Engineer: What is the target?

Analyst: Bacterial elongation factor Ts, the nucleotide exchange factor for EF-Tu. The sequence here may cover just one domain of it.

Engineer: The target sequence is: MDCKAALLECDGDISKAIDHLRKKGIATAKKRGGRATSQGQVQSYIHAGGKIGVLVEVNCETDFTGKTENFTNFVKDIAIQVAATNPVAIDRERVPKDVLEKEKEIYASQAKSSGKPEKIIEKIVEGKLKKFFSEACLLEQPFVKNPDITIQDLLNELIAKTGENIVVKRFVRFQLGETE

The starting design, a 74-residue minibinder, is: GSREAYLRKRRYNKRMLKKYRRLLKKYKKIRDANGERYKKLDPKDPEALNFLVDYYAPKTKISRIERKILRYPE

Computed backbone of the complex, before any changes:
């Protein structure tokens, strides 16, 4: 659905139209999410000066979709996003367990030192974890080219446009002189 | 024994805090300089993508260092 059609359905309310399009993208992505993907692209990004380099793999269902300009631009956008933001993982399930447990432990220790009630401490830790995931998980990050949407939103839009399941499979990022 | 271990850990924590605080100051200077450069950027500049990566990279480093500092209590 395009922006004009969404505006007509929402009586010209831009905020409602944006929310409407987001909900439609989520519904379409759920319908497509179980389909096998064996096509797609590998793309690279080398930042000017050669100090940051990225490879990403994005999969789709058909060779045709994998060759389209829309798909190609999405894969390039993901590579640039990874270069800019250095995500830990694609999603929450791929965050290493030892990393996640260490973050929880630190936030709990900080919150307990505040002397606040247990329920308040739980909400503080929950909020800090949400912020951590919004930075660490690629799909939950604000898109650097348009921070009003997340990478998940961008992906859902592409799935809706193509009618295919599309999966960000993996990435690697190197930065010159970075200690592992 | 355990007193020696405590003092060894305390010295290590002080070293790591000093290291990360120095790095934090460095990246904050870079963030501020890149922020001033970004404000002057012509949005139509064909190299706007390079500035976008330069704009975000120090911010991510700062956030990571701030989290690392929490690992080394005084």
């Amino acid at each position: 659905m395009d922006c004009k059609a969404a505006l007509l359905e929402c009586d010209g309310d831009i905020s409602k139209a944006i929310d409407h399009l987001r909900k439609k993208g989520i519904a379409t992505a759920k319908k497509r999410g179980g389909r096998a993907t064996s096509q797609g692209q590998v793309q690279s990004y080398i930042h000017a000066g050669g100090k940051i380099g990225v490879l990403v793999e994005v999969n789709c269902e058909t060779d045709f979709t994998g060759k389209t300009e829309n798909f190609t631009n999405f894969v390039k956008d993901i590579a640039i996003q990874v270069a800019a933001t250095n995500p830990v993982a694609i999603d929450r399930e791929r965050v290493p367990k030892d990393v996640l447990e260490k973050e929880k432990e630190i936030y709990a220790s900080q919150a307990k030192s505040s002397g606040k009630p247990e329920k308040i401490i739980e909400k503080i830790v929950e909020g800090k974890l949400k912020k951590f995931f919004s930075e660490a998980c690629l799909l939950e990050q604000p898109f650097v080219k348009n921070p009003d949407i997340t990478i998940q939103d961008l992906l859902n839009e592409l799935i809706a446009k193509t009618g295919e399941n599309i999966v960000v499979k993996r990435f690697v990022r190197f930065q010159l002189g970075e200690t592992e | 024994g355990s007193r020696e271990a405590y003092l060894r850990k305390r010295r290590y924590n002080k070293r790591m805090l000093k290291k990360y605080r120095r790095l934090l100051k460095k990246y904050k200077k870079i963030r501020d300089a890149n922020g001033e450069r970004y404000k002057k950027l012509d949005p139509k500049d064909p190299e706007a993508l390079n500035f976008l990566v330069d704009y975000y990279a120090p911010k991510t480093k700062i956030s990571r260092i701030e989290r690392k500092i929490l690992r080394y209590p005084e």

Where does it sit?

Analyst: The binder's second helix lies across the target. One end meets the target's H47 and A48, a nonpolar patch around I80 and A84, and a loop carrying V144 and K145. The other end reaches the target's helical residues I106, Q110, F132 and E135. Every structure and binding outcome here is a computed prediction, not a measurement.

Engineer: The first candidate is R64N. Is it predicted to bind more poorly than the starting design?

Analyst: No, predicted binding is comparable. The binder's R64, in the second helix, only grazes the target's N86, and asparagine makes no lasting contact. Binder R71 also slips off target K102. Arginine seems to have little to lose here, and the starting design stays as the working design.

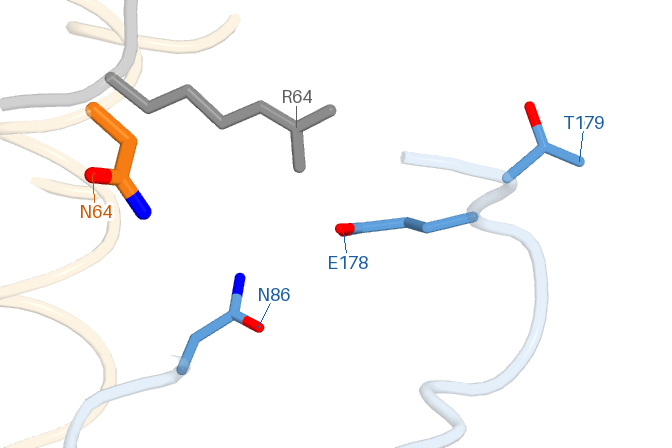
R64N near target N86, E178 and T179, with the old side chain in gray, the new one in orange and target residues in blue. Here and below, any dashes link polar atoms that lie close in one sampled model; the description keeps to bonds found in a majority of the models.

Engineer: Describe how the I69M candidate compares.

Analyst: It is predicted to bind more tightly. Position 69 is in the second helix, but neither isoleucine nor methionine keeps in touch with the target, and binder R71 loses its contact with target K102. The contacts don't explain the gain. Methionine generally suits a helix better than beta-branched isoleucine, so an indirect effect is possible. I69M enters the working design.

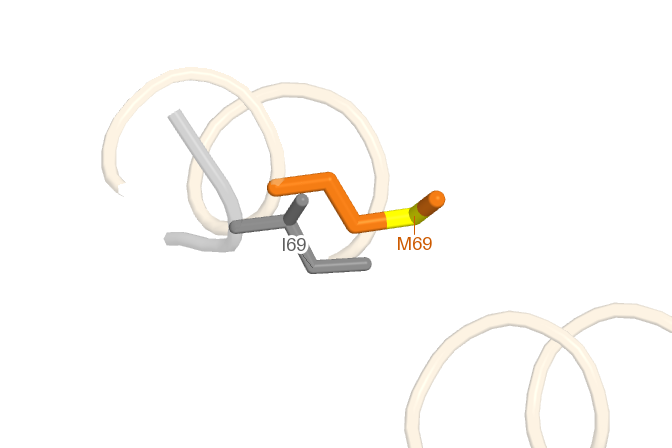
I69M, with no target residue near enough to draw.

Engineer: What happens to affinity with R37E?

Analyst: Predicted affinity rises. This residue is in the binder's first helix, with no persistent target contact before or after. Reversing a charge in a binder so rich in arginine and lysine might ease internal repulsion, but that is conjecture. The working design now carries I69M/R37E.

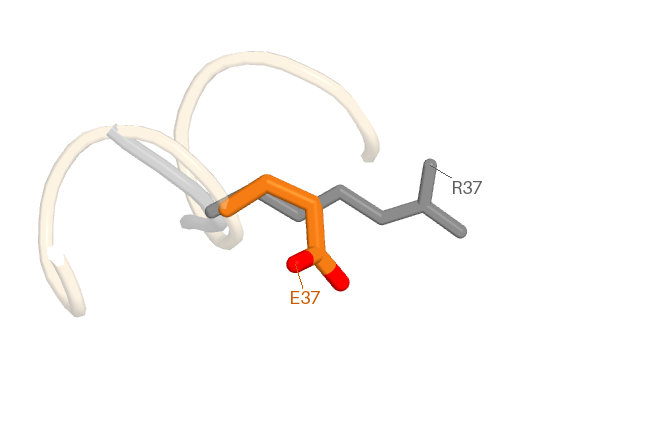
R37E, with no target residue within drawing range.

Engineer: Is N50D a gain or a loss?

Analyst: Seemingly neither, by the prediction. The binder's N50, early in the second helix, rests against the target's loop residue A48, and aspartate does the same. The two have similar shapes, and the added charge appears to be tolerated. N50 stays.

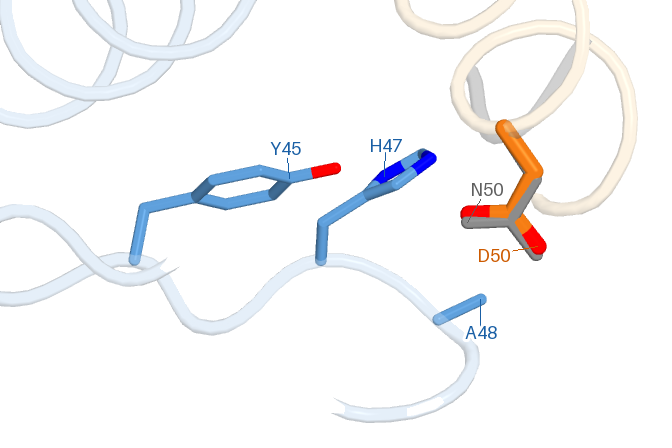
N50D beside target Y45, H47 and A48.

Engineer: Does R64Q bind more poorly than the working design?

Analyst: No, the two are modelled as about equal. In the current working design, binder R64 lies against target N86 and hydrogen-bonds to its backbone. Glutamine only brushes N86, and the hydrogen bond from binder S63 to target E135 also disappears. Neither bond seems decisive. The mutation is not kept.

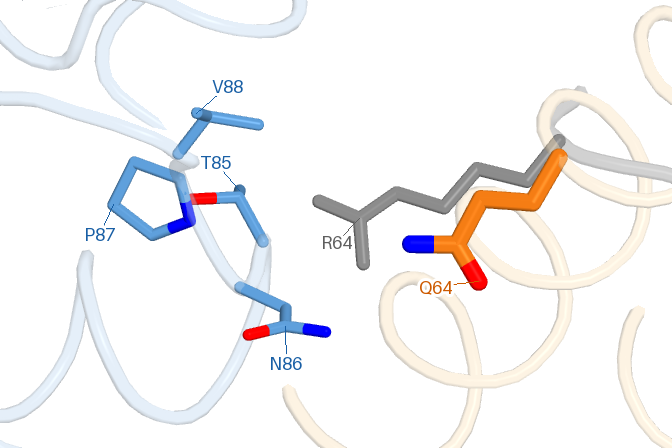
R64Q with target T85, N86, P87 and V88.

Engineer: How does R64F compare?

Analyst: It is expected to bind much as the working design does. Phenylalanine cannot supply arginine's hydrogen bond to target N86, and the ring finds no stable partner. Binder T60 also loses a hydrogen bond to the backbone of target T85. This loop apparently offers an aromatic group no reward, so R64 stays.

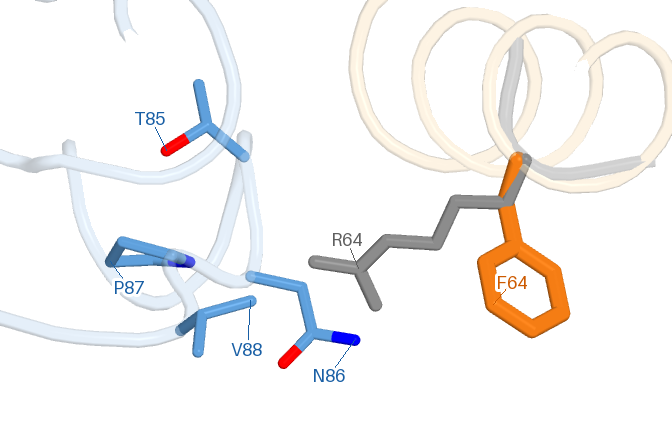
R64F next to the target stretch from T85 to V88.

Engineer: What does L52Q do to affinity?

Analyst: Predicted affinity falls sharply. The binder's L52, in the second helix, nestles against target V144 and K145. Glutamine still touches both and adds a hydrogen bond to the V144 backbone, while binder V53 gains contact with target A83. So more contacts need not mean a better design. Valine and the hydrocarbon stem of lysine probably favor a nonpolar partner, and the new bond may not repay the cost of taking an amide out of water. L52 is retained.

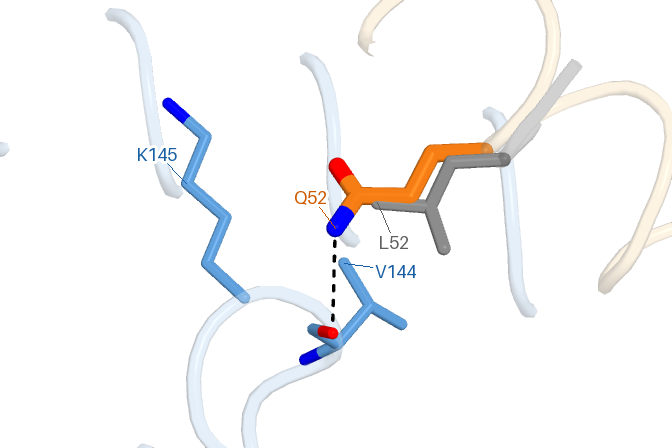
L52Q beside target V144 and K145.

Engineer: Would you call V53W a gain or a loss?

Analyst: A large predicted loss. The binder's V53, also in the second helix, fits against target H47 and A84. With tryptophan, the binder has no reliable modelled placement, so I can't describe new contacts. The likely reason is that a space suited to valine cannot take a bulky double ring. V53 stays.

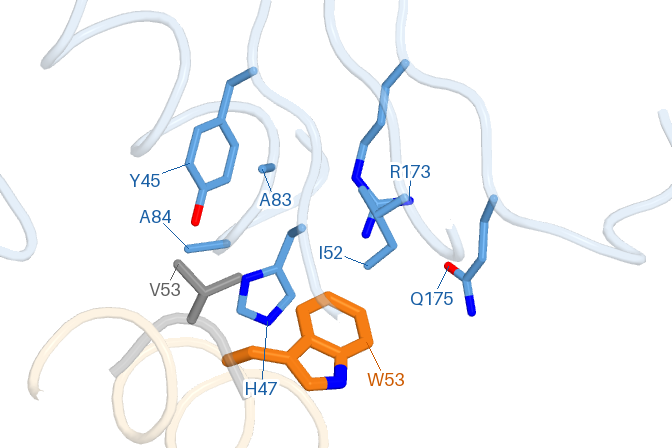
V53W with target Y45, H47, I52, A83, A84, R173 and Q175.

Engineer: My colleague thinks R64A binds more poorly than the working design. Does it?

Analyst: No, the predictions are comparable. Alanine gives up arginine's contact and hydrogen bond with target N86, and binder S63 loses its bond to target E135. If a methyl group does as well, the long side chain probably contributes little overall. The working design is unchanged.

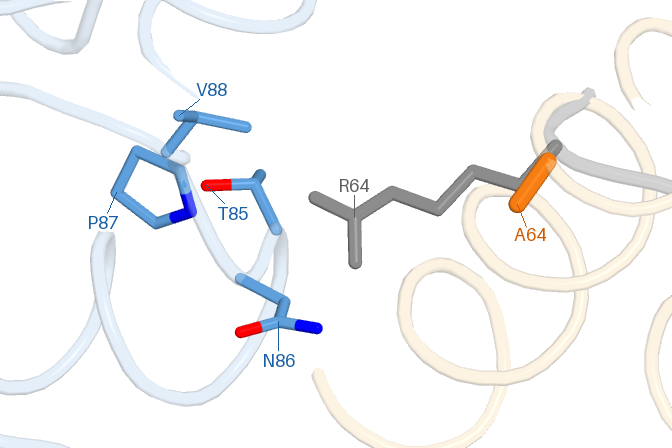
R64A alongside target T85, N86, P87 and V88.

Engineer: Describe the binding of the L52F candidate.

Analyst: It is predicted to be far weaker. Leucine touches both V144 and K145 on the target, whereas phenylalanine keeps only V144. Farther along the helix, binder R67 loses contact with target F132, which may mean the ring shifts how the helix sits. Together with L52Q, this suggests the position needs leucine's shape as well as its nonpolar character. L52 stays.

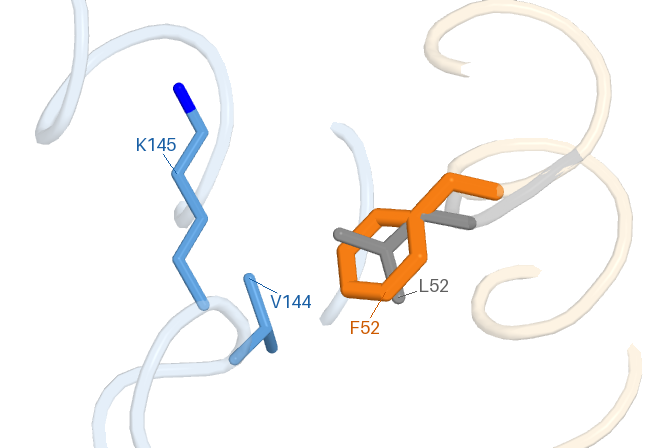
L52F with target V144 and K145.

Engineer: What happens to affinity when L49V is introduced?

Analyst: Predicted affinity holds steady. The binder's L49, near the start of the second helix, leans on target I80. Valine preserves that contact, and binder V53 picks up target A83. A smaller aliphatic side chain seems sufficient but brings no advantage, so L49 remains.

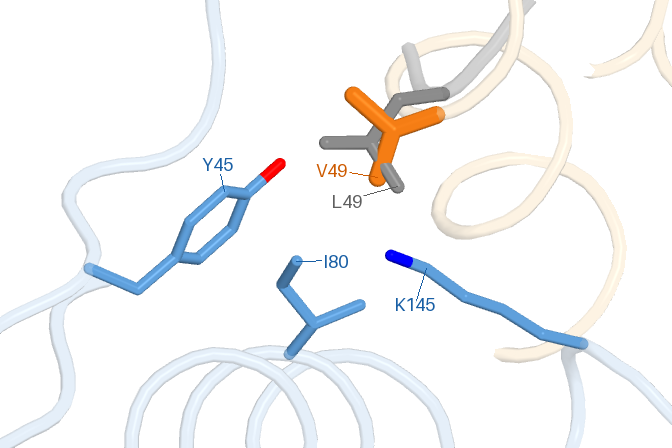
L49V among target Y45, I80 and K145.

Engineer: Is R64N a gain or a loss now, on the I69M/R37E background?

Analyst: The prediction makes it a wash. This time arginine has a hydrogen bond to the backbone of target N86 to lose, and asparagine again makes no lasting contact. That fits the other mutations here, which all suggest the bond is dispensable. R64 stays.

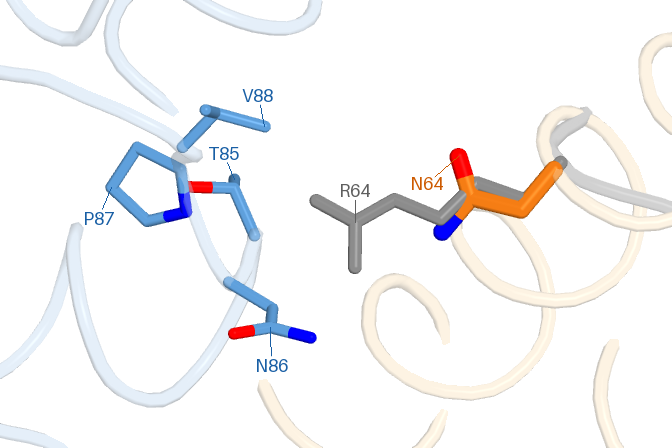
R64N near target T85, N86, P87 and V88.

Engineer: Is R71G predicted to bind more poorly than the working design?

Analyst: No, modelled binding is similar. The binder's R71, at the far end of the second helix, lies against target I106, which glycine hardly reaches. The contact is probably peripheral, and glycine's tendency to loosen a helix may matter little so near the end of the chain. It is not carried forward.

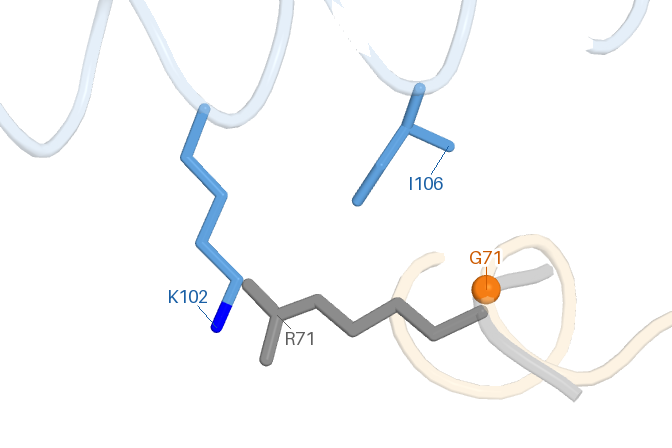
R71G near target K102 and I106.

Engineer: How does the N50S candidate bind by comparison?

Analyst: About as well, according to the prediction. The binder's asparagine sits against target A48, while the shorter serine only skims H47 and A48. As with aspartate, a small polar replacement seems acceptable. The working design keeps N50.

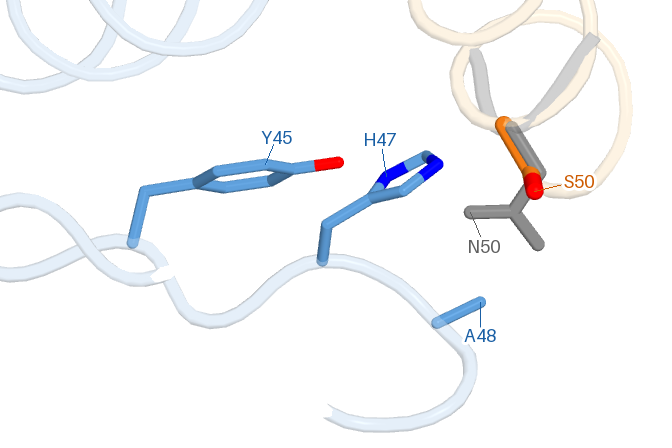
N50S with target Y45, H47 and A48.

Engineer: What becomes of affinity with A57V?

Analyst: Predicted affinity rises. The binder's A57, midway along the second helix, makes a backbone-to-backbone hydrogen bond with target A84. Valine keeps that bond and adds side-chain contact with A84 and with the target's I52, on a strand. Its extra methyl groups plausibly fill nonpolar space that alanine leaves empty, outweighing the loss of the hydrogen bond from binder T60 to the target's T85 backbone. A57V joins the working design.

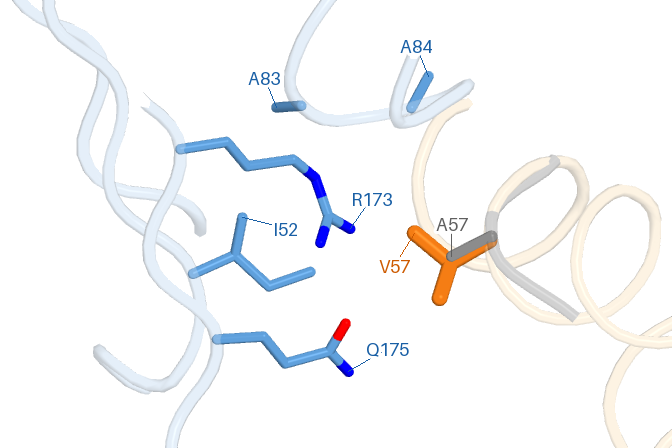
A57V with target I52, A83, A84, R173 and Q175.

Engineer: In your view, is L49Y a gain or a loss?

Analyst: A predicted loss. The binder's leucine contacts target I80, but tyrosine leaves it for target Y45. Since valine keeps I80 and holds its ground, I infer that this spot suits a compact aliphatic group, and that meeting another ring is a poor substitute. L49 stays.

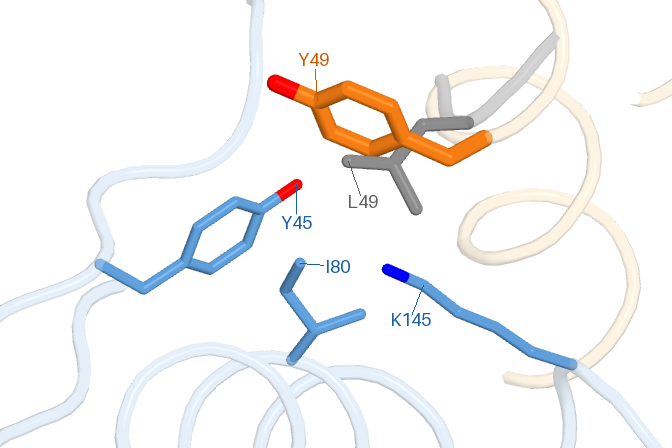
L49Y near target Y45, I80 and K145.

Engineer: Does R71Q bind more poorly than the working design?

Analyst: No, predicted binding is comparable. Glutamine rests against target I106 as the binder's arginine does. Given that glycine is also tolerated, neither charge nor length seems important here. R71 is retained.

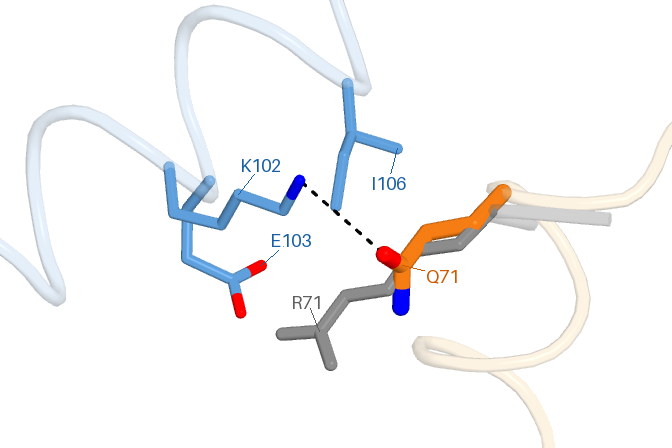
R71Q beside target K102, E103 and I106.

Engineer: Which design is best overall?

Analyst: The one carrying R37E/A57V/I69M, which is predicted to bind far better than the start and has a confidently modelled interface. Its sequence is: GSREAYLRKRRYNKRMLKKYRRLLKKYKKIRDANGEEYKKLDPKDPEALNFLVDYYVPKTKISRIERKMLRYPE

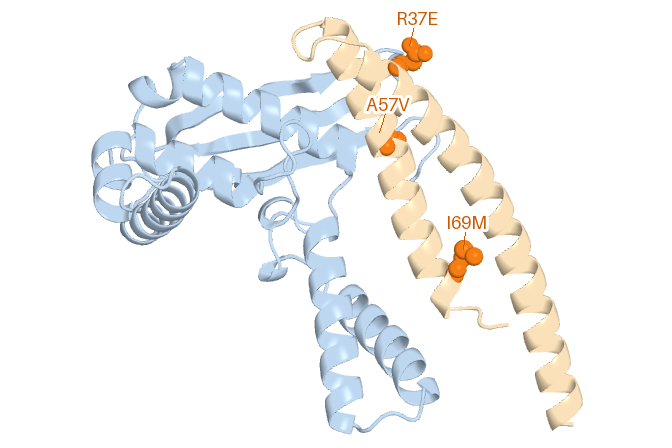
The final complex, with the target in pale blue, the binder in pale orange and the side chains at R37E, A57V and I69M as orange spheres.

Engineer: So what does this target want from a binder?

Analyst: The predictions favor a helix with closely fitted aliphatic side chains. On the binder, that means leucine or valine at 49 for target I80, leucine at 52 for V144 and K145, valine at 53 for H47 and A84, and valine at 57 for I52 and A84. They also favor binder M69 and E37, for reasons the contacts leave open.

In the final model, binder D54 hydrogen-bonds to target H47, Y56 covers A84 and V144, and L70 meets I106, Y107 and Q110. Binder K61 and R67 form salt bridges with target E178 and E135, respectively. These binder positions are not varied, so their importance is untested.

Binder positions 50, 64 and 71 accept every replacement tried, without predicted gain. What the predictions discourage is an aromatic ring in place of the binder's L49, L52 or V53, and polar glutamine at 52, even when it adds a hydrogen bond.